Student: The target is an SDR family NAD(P)-dependent oxidoreductase, possibly just one domain of it. Its sequence is: MTFPVLEGKVAIVTGAPMGMGESTAKLFAEAKAKVVIADFNEEKGCQVAEEIKAAGGEATFVKVDISNSEQVQEMVTFTVETYGKRVATQNMSTVT

The starting nanobody is: QVQLQESGGGSVQAGGSLTLSCAASGYTSDDAITGWFRQAPGKENEGVAAITRSDGRTTYADSVKGRFTISRDNAKDTVYLRMNSLKPEDTAIYYCASLGFYSDRGTGFLYWGQGTQVTVSS

Structure prediction before any mutation:
């Protein structure tokens, strides 16, 4: 299942119910999204992120309790700063 | 915040048809993607079909192509999954999910429905 509508987009995927986040994250990565896996299960979340990267996609994991609104807000802020900042910093810092 | 409510699940015999509905409320973005995912007992969940809100482009899992049709009614904020030629292998809990995007950076949150059971007996 591939369509380019997600290219250039960042998808924050939560893992509730368990396993649905994994399959969804993989589909979004196949659609060229940068995927943030947001879950409290660090071992599983990191494994999914590594599987996506091994398949040529872009993914990262953020440990978060999705029932905690402060953690969710911090995760959103981090995601926007990370992907926006990385893209802008990479473009600026690679002027060599 | 977006809330999703699935409906239309039930029991049918193999070869039958069902139509699932996913009603959304609280949408704040026109650039959304809504899809159906399913989880059968003892299996990982899988994506079934998805449709874009803005221009109606669709995608399907290979296992359902030619049998399932996803469609939308933006006036009602509702996405439909028409399931024809159902097989026992289609038995699962079907979840609606919607990914809405922030307009300035294309960052989106995924929202999930509660799930609706589809049972296909031989």
């Amino acid at each position: 299942m591939t369509f380019p509508v997600l290219e250039g987009k960042v998808a924050i995927v939560t893992g509730a119910p368990m396993g649905m986040g994994e399959s969804t994250a993989k589909l979004f990565a196949e659609a060229k999204a940068k995927v943030v896996i947001a879950d409290f299960n660090e071992e599983k979340g990191c494994q999914v992120a590594e599987e996506i990267k091994a398949a040529g996609g872009e993914a990262t994991f953020v440990k978060v309790d999705i029932s905690n609104s402060e953690q969710v807000q911090e995760m959103v802020t981090f995601t926007v700063e990370t992907y926006g900042k990385r893209v802008a910093t990479q473009n600026m810092s690679t002027v060599t | 915040q977006v809330q999703l409510q699935e409906s239309g699940g039930g029991s049918v015999q193999a070869g039958g048809s069902l139509t699932l509905s996913c009603a959304a409320s609280g949408y704040t973005s026109d650039d959304a993607i809504t899809g159906w995912f399913r989880q059968a007992p003892g299996k990982e969940n899988e994506g079934v079909a998805a449709i874009t809100r803005s221009d109606g482009r669709t995608t399907y899992a290979d296992s359902v192509k030619g049998r399932f049709t996803i469609s939308r009614d933006n006036a009602k904020d509702t996405v439909y999954l028409r399931m024809n030629s159902l097989k026992p292998e289609d038995t699962a809990i079907y979840y609606c999910a919607s990914l809405g995007f922030y307009s300035d950076r294309g960052t989106g949150f995924l929202y999930w429905g509660q799930g609706t059971q589809v049972t296909v007996s031989s």

What is the site like?

Tutor: It takes in a strand, helices and neighboring loops. None of these nanobodies has been made or assayed, so every structure and outcome is computed. Numbering runs sequentially along each chain, without an antibody scheme. The starting design is the running best for now, though it has no reliable modelled position on the target.

Student: What does T59D/T107R do, in CDR2 and CDR3?

Tutor: It is disfavored by the calculation. Two small polar side chains become charged, and the nanobody remains unsettled, so there are no dependable contacts to explain the loss.

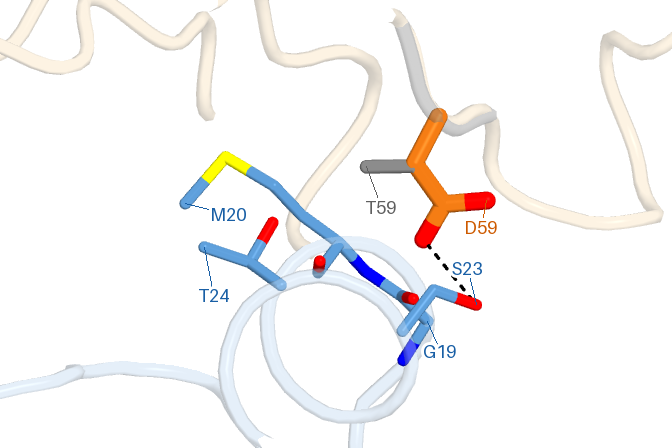
T59D near target M20, S23 and T24, with the old binder laid onto the new pose; in close-ups, old side chains are gray, new ones orange and target residues blue. These views use one predicted model apiece and draw its polar contacts as dashes; some don't hold up in repeat predictions, and the text doesn't count them.

Student: And G108A/F109L, both in CDR3?

Tutor: That is expected to hurt. Alanine restricts the backbone and leucine replaces an aromatic ring, but without a trustworthy pose neither can be blamed.

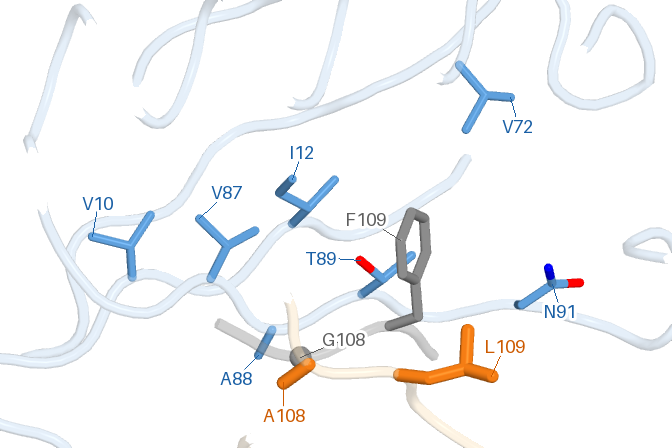
G108A/F109L with target V10, I12 and V72.

Student: What if that alanine comes in L99I/G108A?

Tutor: Again a predicted loss. Isoleucine moves the side chain's branch closer to the CDR3 backbone, and the placement stays uncertain.

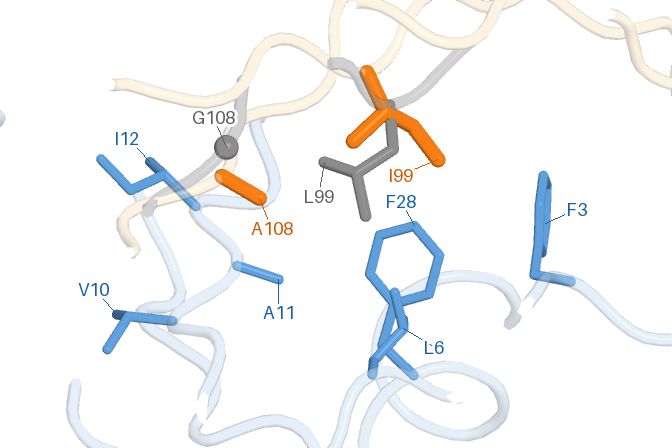
L99I/G108A with target L6, A11, I12 and F28.

Student: How about R105H/L110Y?

Tutor: It is predicted to impair binding. Both CDR3 positions acquire rings with polar groups, yet no clear interface emerges to show why.

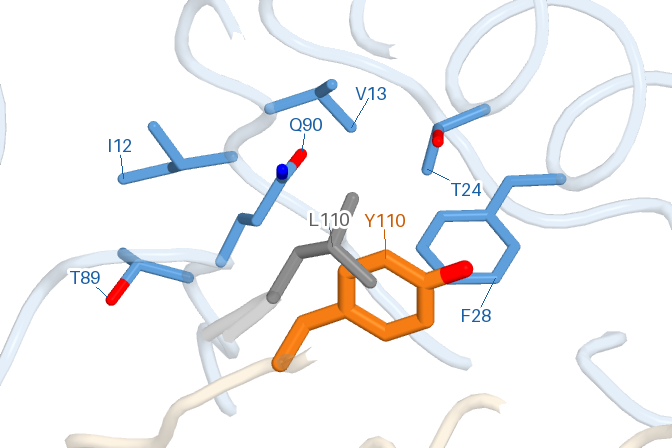
L110Y with target V13, T24 and F28.

Student: What about I33M/R57K, in CDR1 and CDR2?

Tutor: The calculation disfavors it. One edit keeps a hydrophobic side chain and the other a positive charge, and the docking remains unresolved.

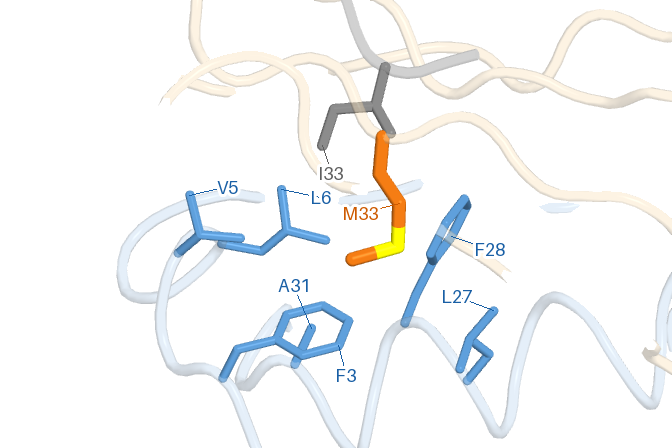
I33M with target F3, L6 and F28.

Student: How does T59V/L110F fare?

Tutor: The modelled interaction gets weaker. Removing a hydroxyl in CDR2 and adding a ring in CDR3 gives no credible pose, leaving the cause unknown.

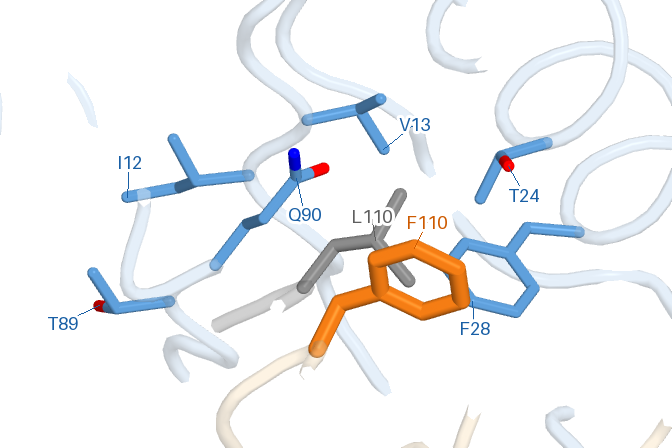
L110F with target I12, V13, T24 and F28.

Student: And G106P/F109Y?

Tutor: This mutant is expected to hurt. Proline stiffens CDR3 and removes a backbone NH, while tyrosine adds a hydroxyl. With no firm contacts, their effects cannot be separated, and the starting design remains the running best.

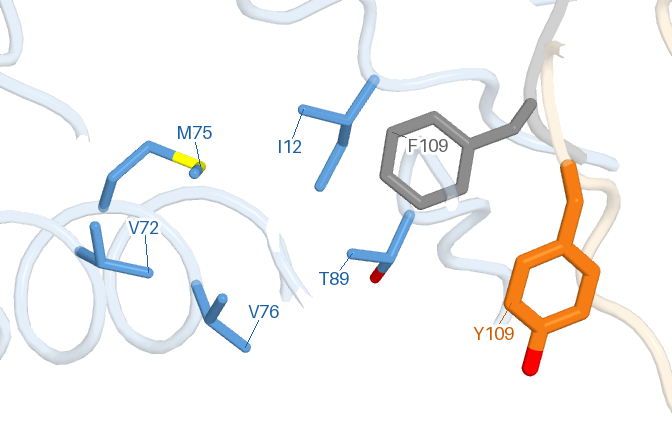
F109Y with target I12, V72, M75 and V76.

Student: What happens with R105V/T107V?

Tutor: It is predicted to improve binding and becomes the running best. The nanobody now takes a defined position. Its V107 rests against target I12 and T79, while V105 grazes target V80, G84 and V87. Valine has nearly threonine's shape without the hydroxyl and lacks arginine's charge, so the pair probably suits this largely hydrophobic surface, though neither edit is isolated.

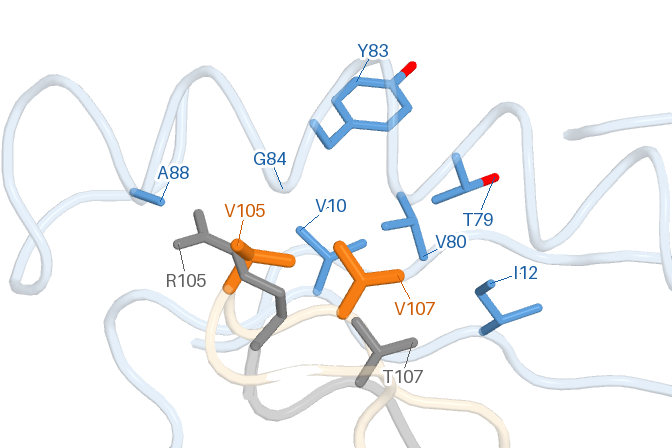
R105V/T107V with target I12, T79, V80 and G84.

Student: With both valines kept, what does L99I/F101L do?

Tutor: It brings a predicted loss. In the running best, L99 lies against target A11 and F28, and F101 against target K9. The mutant has no dependable pose. Both replacements are still hydrophobic, which suggests that shape matters at one or both positions.

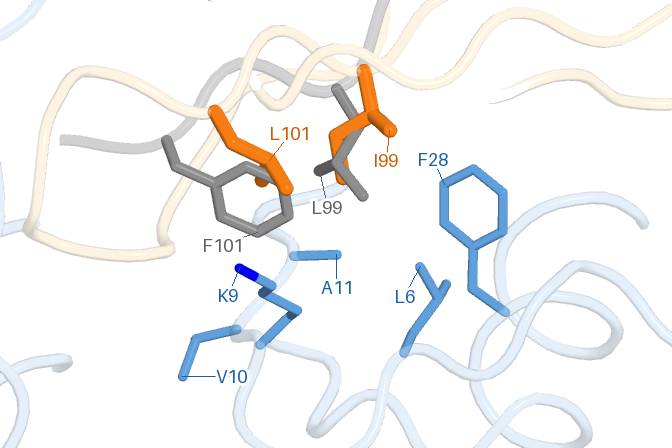
L99I/F101L with target K9, A11 and F28.

Student: And G108A/L110F?

Tutor: The modelled interaction gets much weaker, and the defined pose disappears. The nanobody's G108 makes backbone hydrogen bonds with target V10 and I12. Its L110 makes another with I12, and its side chain nestles against target V13, T24 and F28. This resembles one strand pairing with another, and an added methyl or a bulkier ring could crowd that close approach.

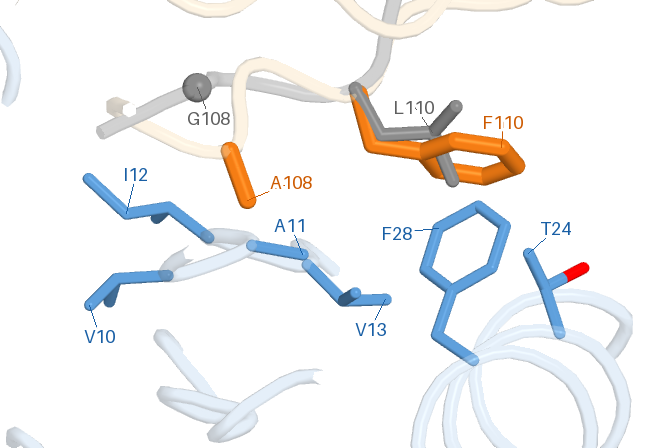
G108A/L110F laid onto the earlier design's pose, with target V10, I12, V13 and F28.

Student: What about A50E/G106L?

Tutor: It is disfavored by the calculation. Beforehand, A50 in CDR2 brushes target M1 and F3, and G106 bonds to target V10, backbone to backbone. Afterwards the placement is unreliable. Glutamate may sit poorly beside those nonpolar residues, or leucine may disturb the loop.

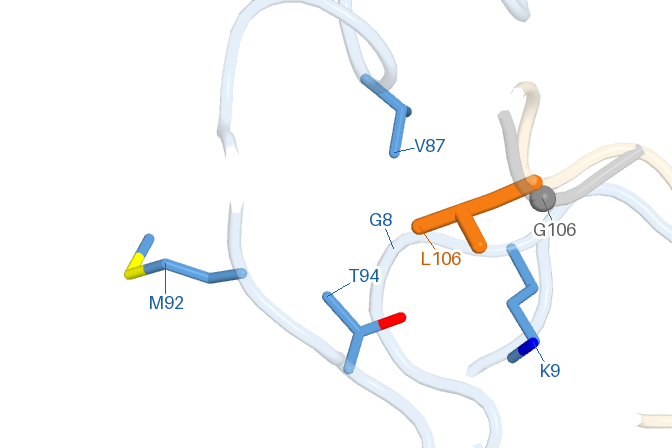
G106L with target G8, K9 and V87.

Student: How does V107I/F109T compare?

Tutor: The prediction is essentially unchanged, so the running best stays. I107 keeps the valine's contacts with target I12 and T79 and also reaches V10, V80 and Y83. Meanwhile, F109 covered target I12, T14, V72, M75 and V76, whereas T109 only skims I12 and V76. The nanobody's T59 also picks up target F3. The added packing plausibly offsets what goes with the ring.

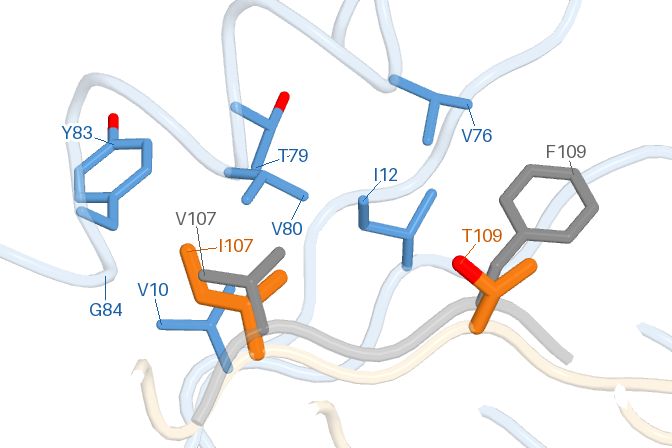
V107I/F109T with target V10, I12, V76, V80 and Y83.

Student: And L99P/F101G?

Tutor: It is expected to hurt. The side chains that met target A11, F28 and K9 are replaced, and the nanobody no longer docks convincingly. Proline constrains the backbone and glycine offers no side chain, so loop shape and packing may both suffer.

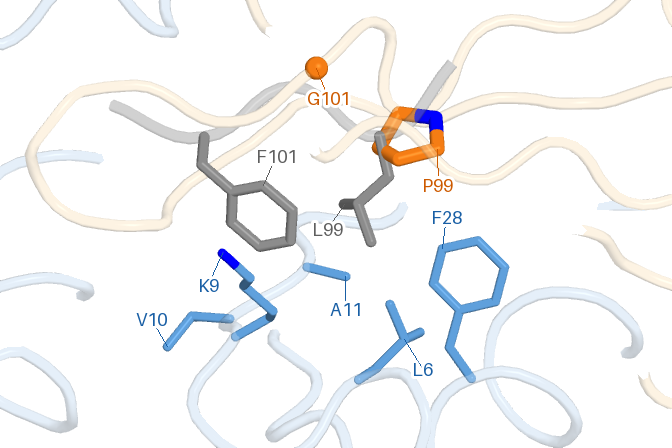
L99P/F101G with target K9, A11 and F28.

Student: What does T28I/G106D do?

Tutor: It gives a predicted gain, and both edits join the running best. D106 retains glycine's backbone bond with target V10, leans against target K9 and adds a hydrogen bond to the backbone of target K85. The nanobody's V105 now sits more firmly against target V80. A short polar side chain seems suited to anchoring the loop here. Nanobody position 28, in CDR1, has no lasting target contact before or after, so aspartate is the likelier contributor, though no mutant separates them.

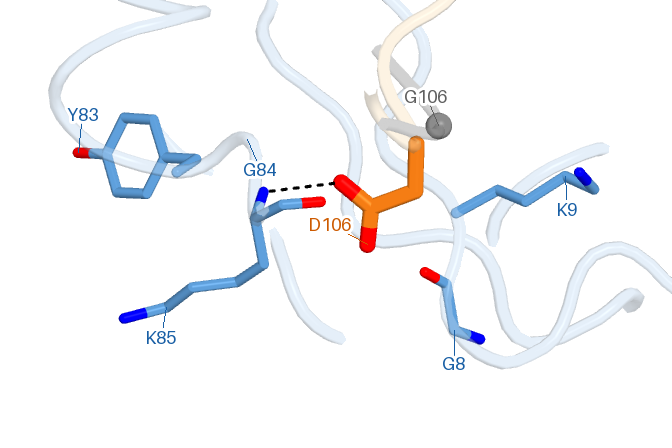
G106D with target K9, G84 and K85.

Student: From there, what about D106Y/F109L?

Tutor: That is a large predicted loss. Y106 keeps the V10 backbone bond and touches target K9 and V87, but the hydrogen bond to K85 goes. L109 retains only target I12, giving up T14, V72, M75 and V76. Losing a polar anchor and broad packing together probably explains the size of the drop.

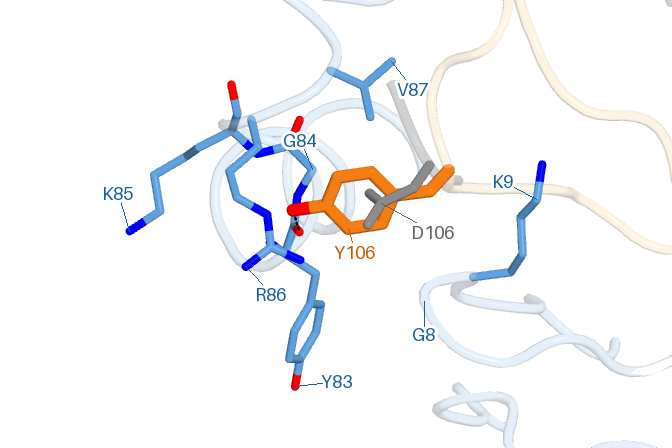
D106Y with target K9, K85 and V87.

Student: And G108S/F109H?

Tutor: It is predicted to impair binding severely. The mutant cannot be placed reliably, so G108's bonds to target V10 and I12 and F109's broad contact are no longer supported. Serine may crowd the paired backbones, and histidine may be too polar for the patch around target V72 and V76.

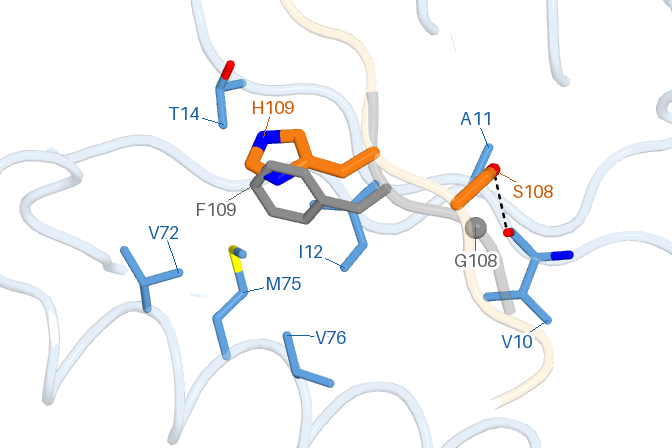
G108S/F109H with target V10, I12, V72 and V76.

Student: What happens with Y102F/F109Y?

Tutor: The modelled interaction gets stronger, making this the running best. F102 touches target V76 as the tyrosine did. Y109 keeps target I12, T14, V72 and V76 but loses M75. Elsewhere, the nanobody's D106 gains contact with target G84 and K85, plus a backbone-to-backbone bond with K85. The loop may seat better, though the edited residues' own contacts do not explain the gain. F109Y also appeared in a disfavored mutant, with G106P and before the valines, so context may matter.

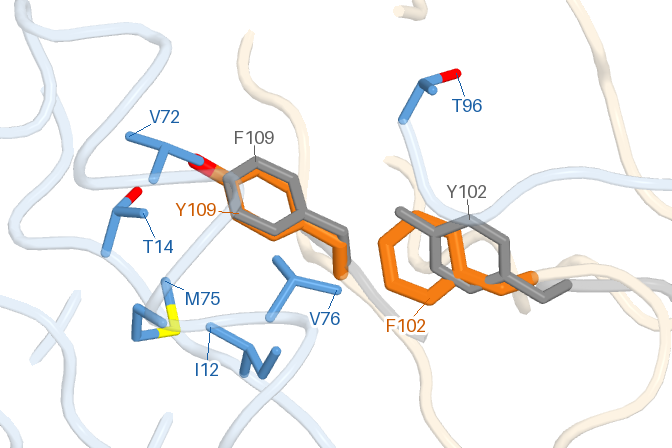
Y102F/F109Y with target I12, T14, V72 and V76.

Student: How about T59S/L110I?

Tutor: The calculation disfavors it. S59 preserves the hydrogen bond to the backbone of target T2 but, lacking threonine's methyl, stops nestling against T2 and P4. I110 keeps its backbone bond with target I12 and its contacts with V13 and F28, but loses T24. Framework Q39 also parts from target M20. The edited residues' hydrogen bonds survive, so poorer packing is the likely cause.

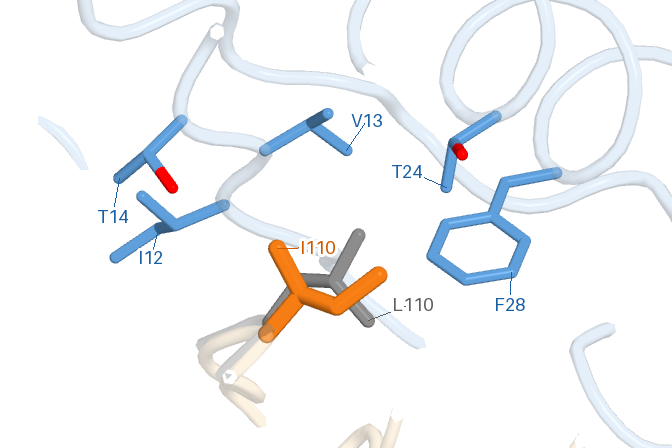
L110I with target I12, V13, T24 and F28.

Student: Which design comes out best overall?

Tutor: The one carrying T28I/Y102F/R105V/G106D/T107V/F109Y. It shows a large predicted gain over the start, with moderate confidence in the modelled interface. Its sequence is: QVQLQESGGGSVQAGGSLTLSCAASGYISDDAITGWFRQAPGKENEGVAAITRSDGRTTYADSVKGRFTISRDNAKDTVYLRMNSLKPEDTAIYYCASLGFFSDVDVGYLYWGQGTQVTVSS

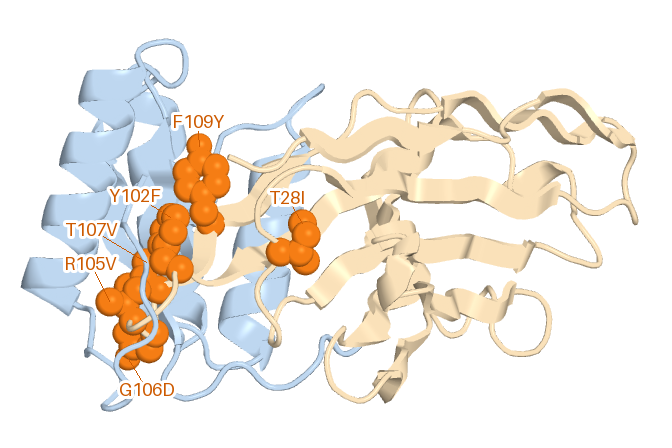
The whole final complex, with the target pale blue, the binder pale orange and side chains that differ from the start as orange spheres.

Student: So what does this target want from a binder?

Tutor: The predictions favor a CDR3 that pairs with the target's strand at V10 and I12, through nanobody positions 106, 108 and 110. They favor aspartate at 106, which also bonds to target K85, glycine at 108, and leucine at 110 against target V13, T24 and F28.

Around that pairing, they favor compact hydrophobic side chains at 105 and 107, facing target V80 and I12, and tyrosine or phenylalanine at 109, over target V72 and V76. Threonine at 109 breaks even when accompanied by isoleucine at 107. The nanobody's L99, F101 and F102 add packing against target F28, K9 and V76, respectively.

Beyond CDR3, the modelled interface relies on nanobody D31 forming a salt bridge with target K9, on I33, A50, T52 and T59 meeting the target's N-terminal loop, and on framework F37, Q39, N45, Y95 and W112 gathering around target M20.

The predictions argue against adding a side chain at 108, putting proline or bulky residues at 106, using leucine or histidine at 109, and reshaping T59, L99, F101 or L110. Since every edit comes in a pair, these preferences remain inferences about individual positions.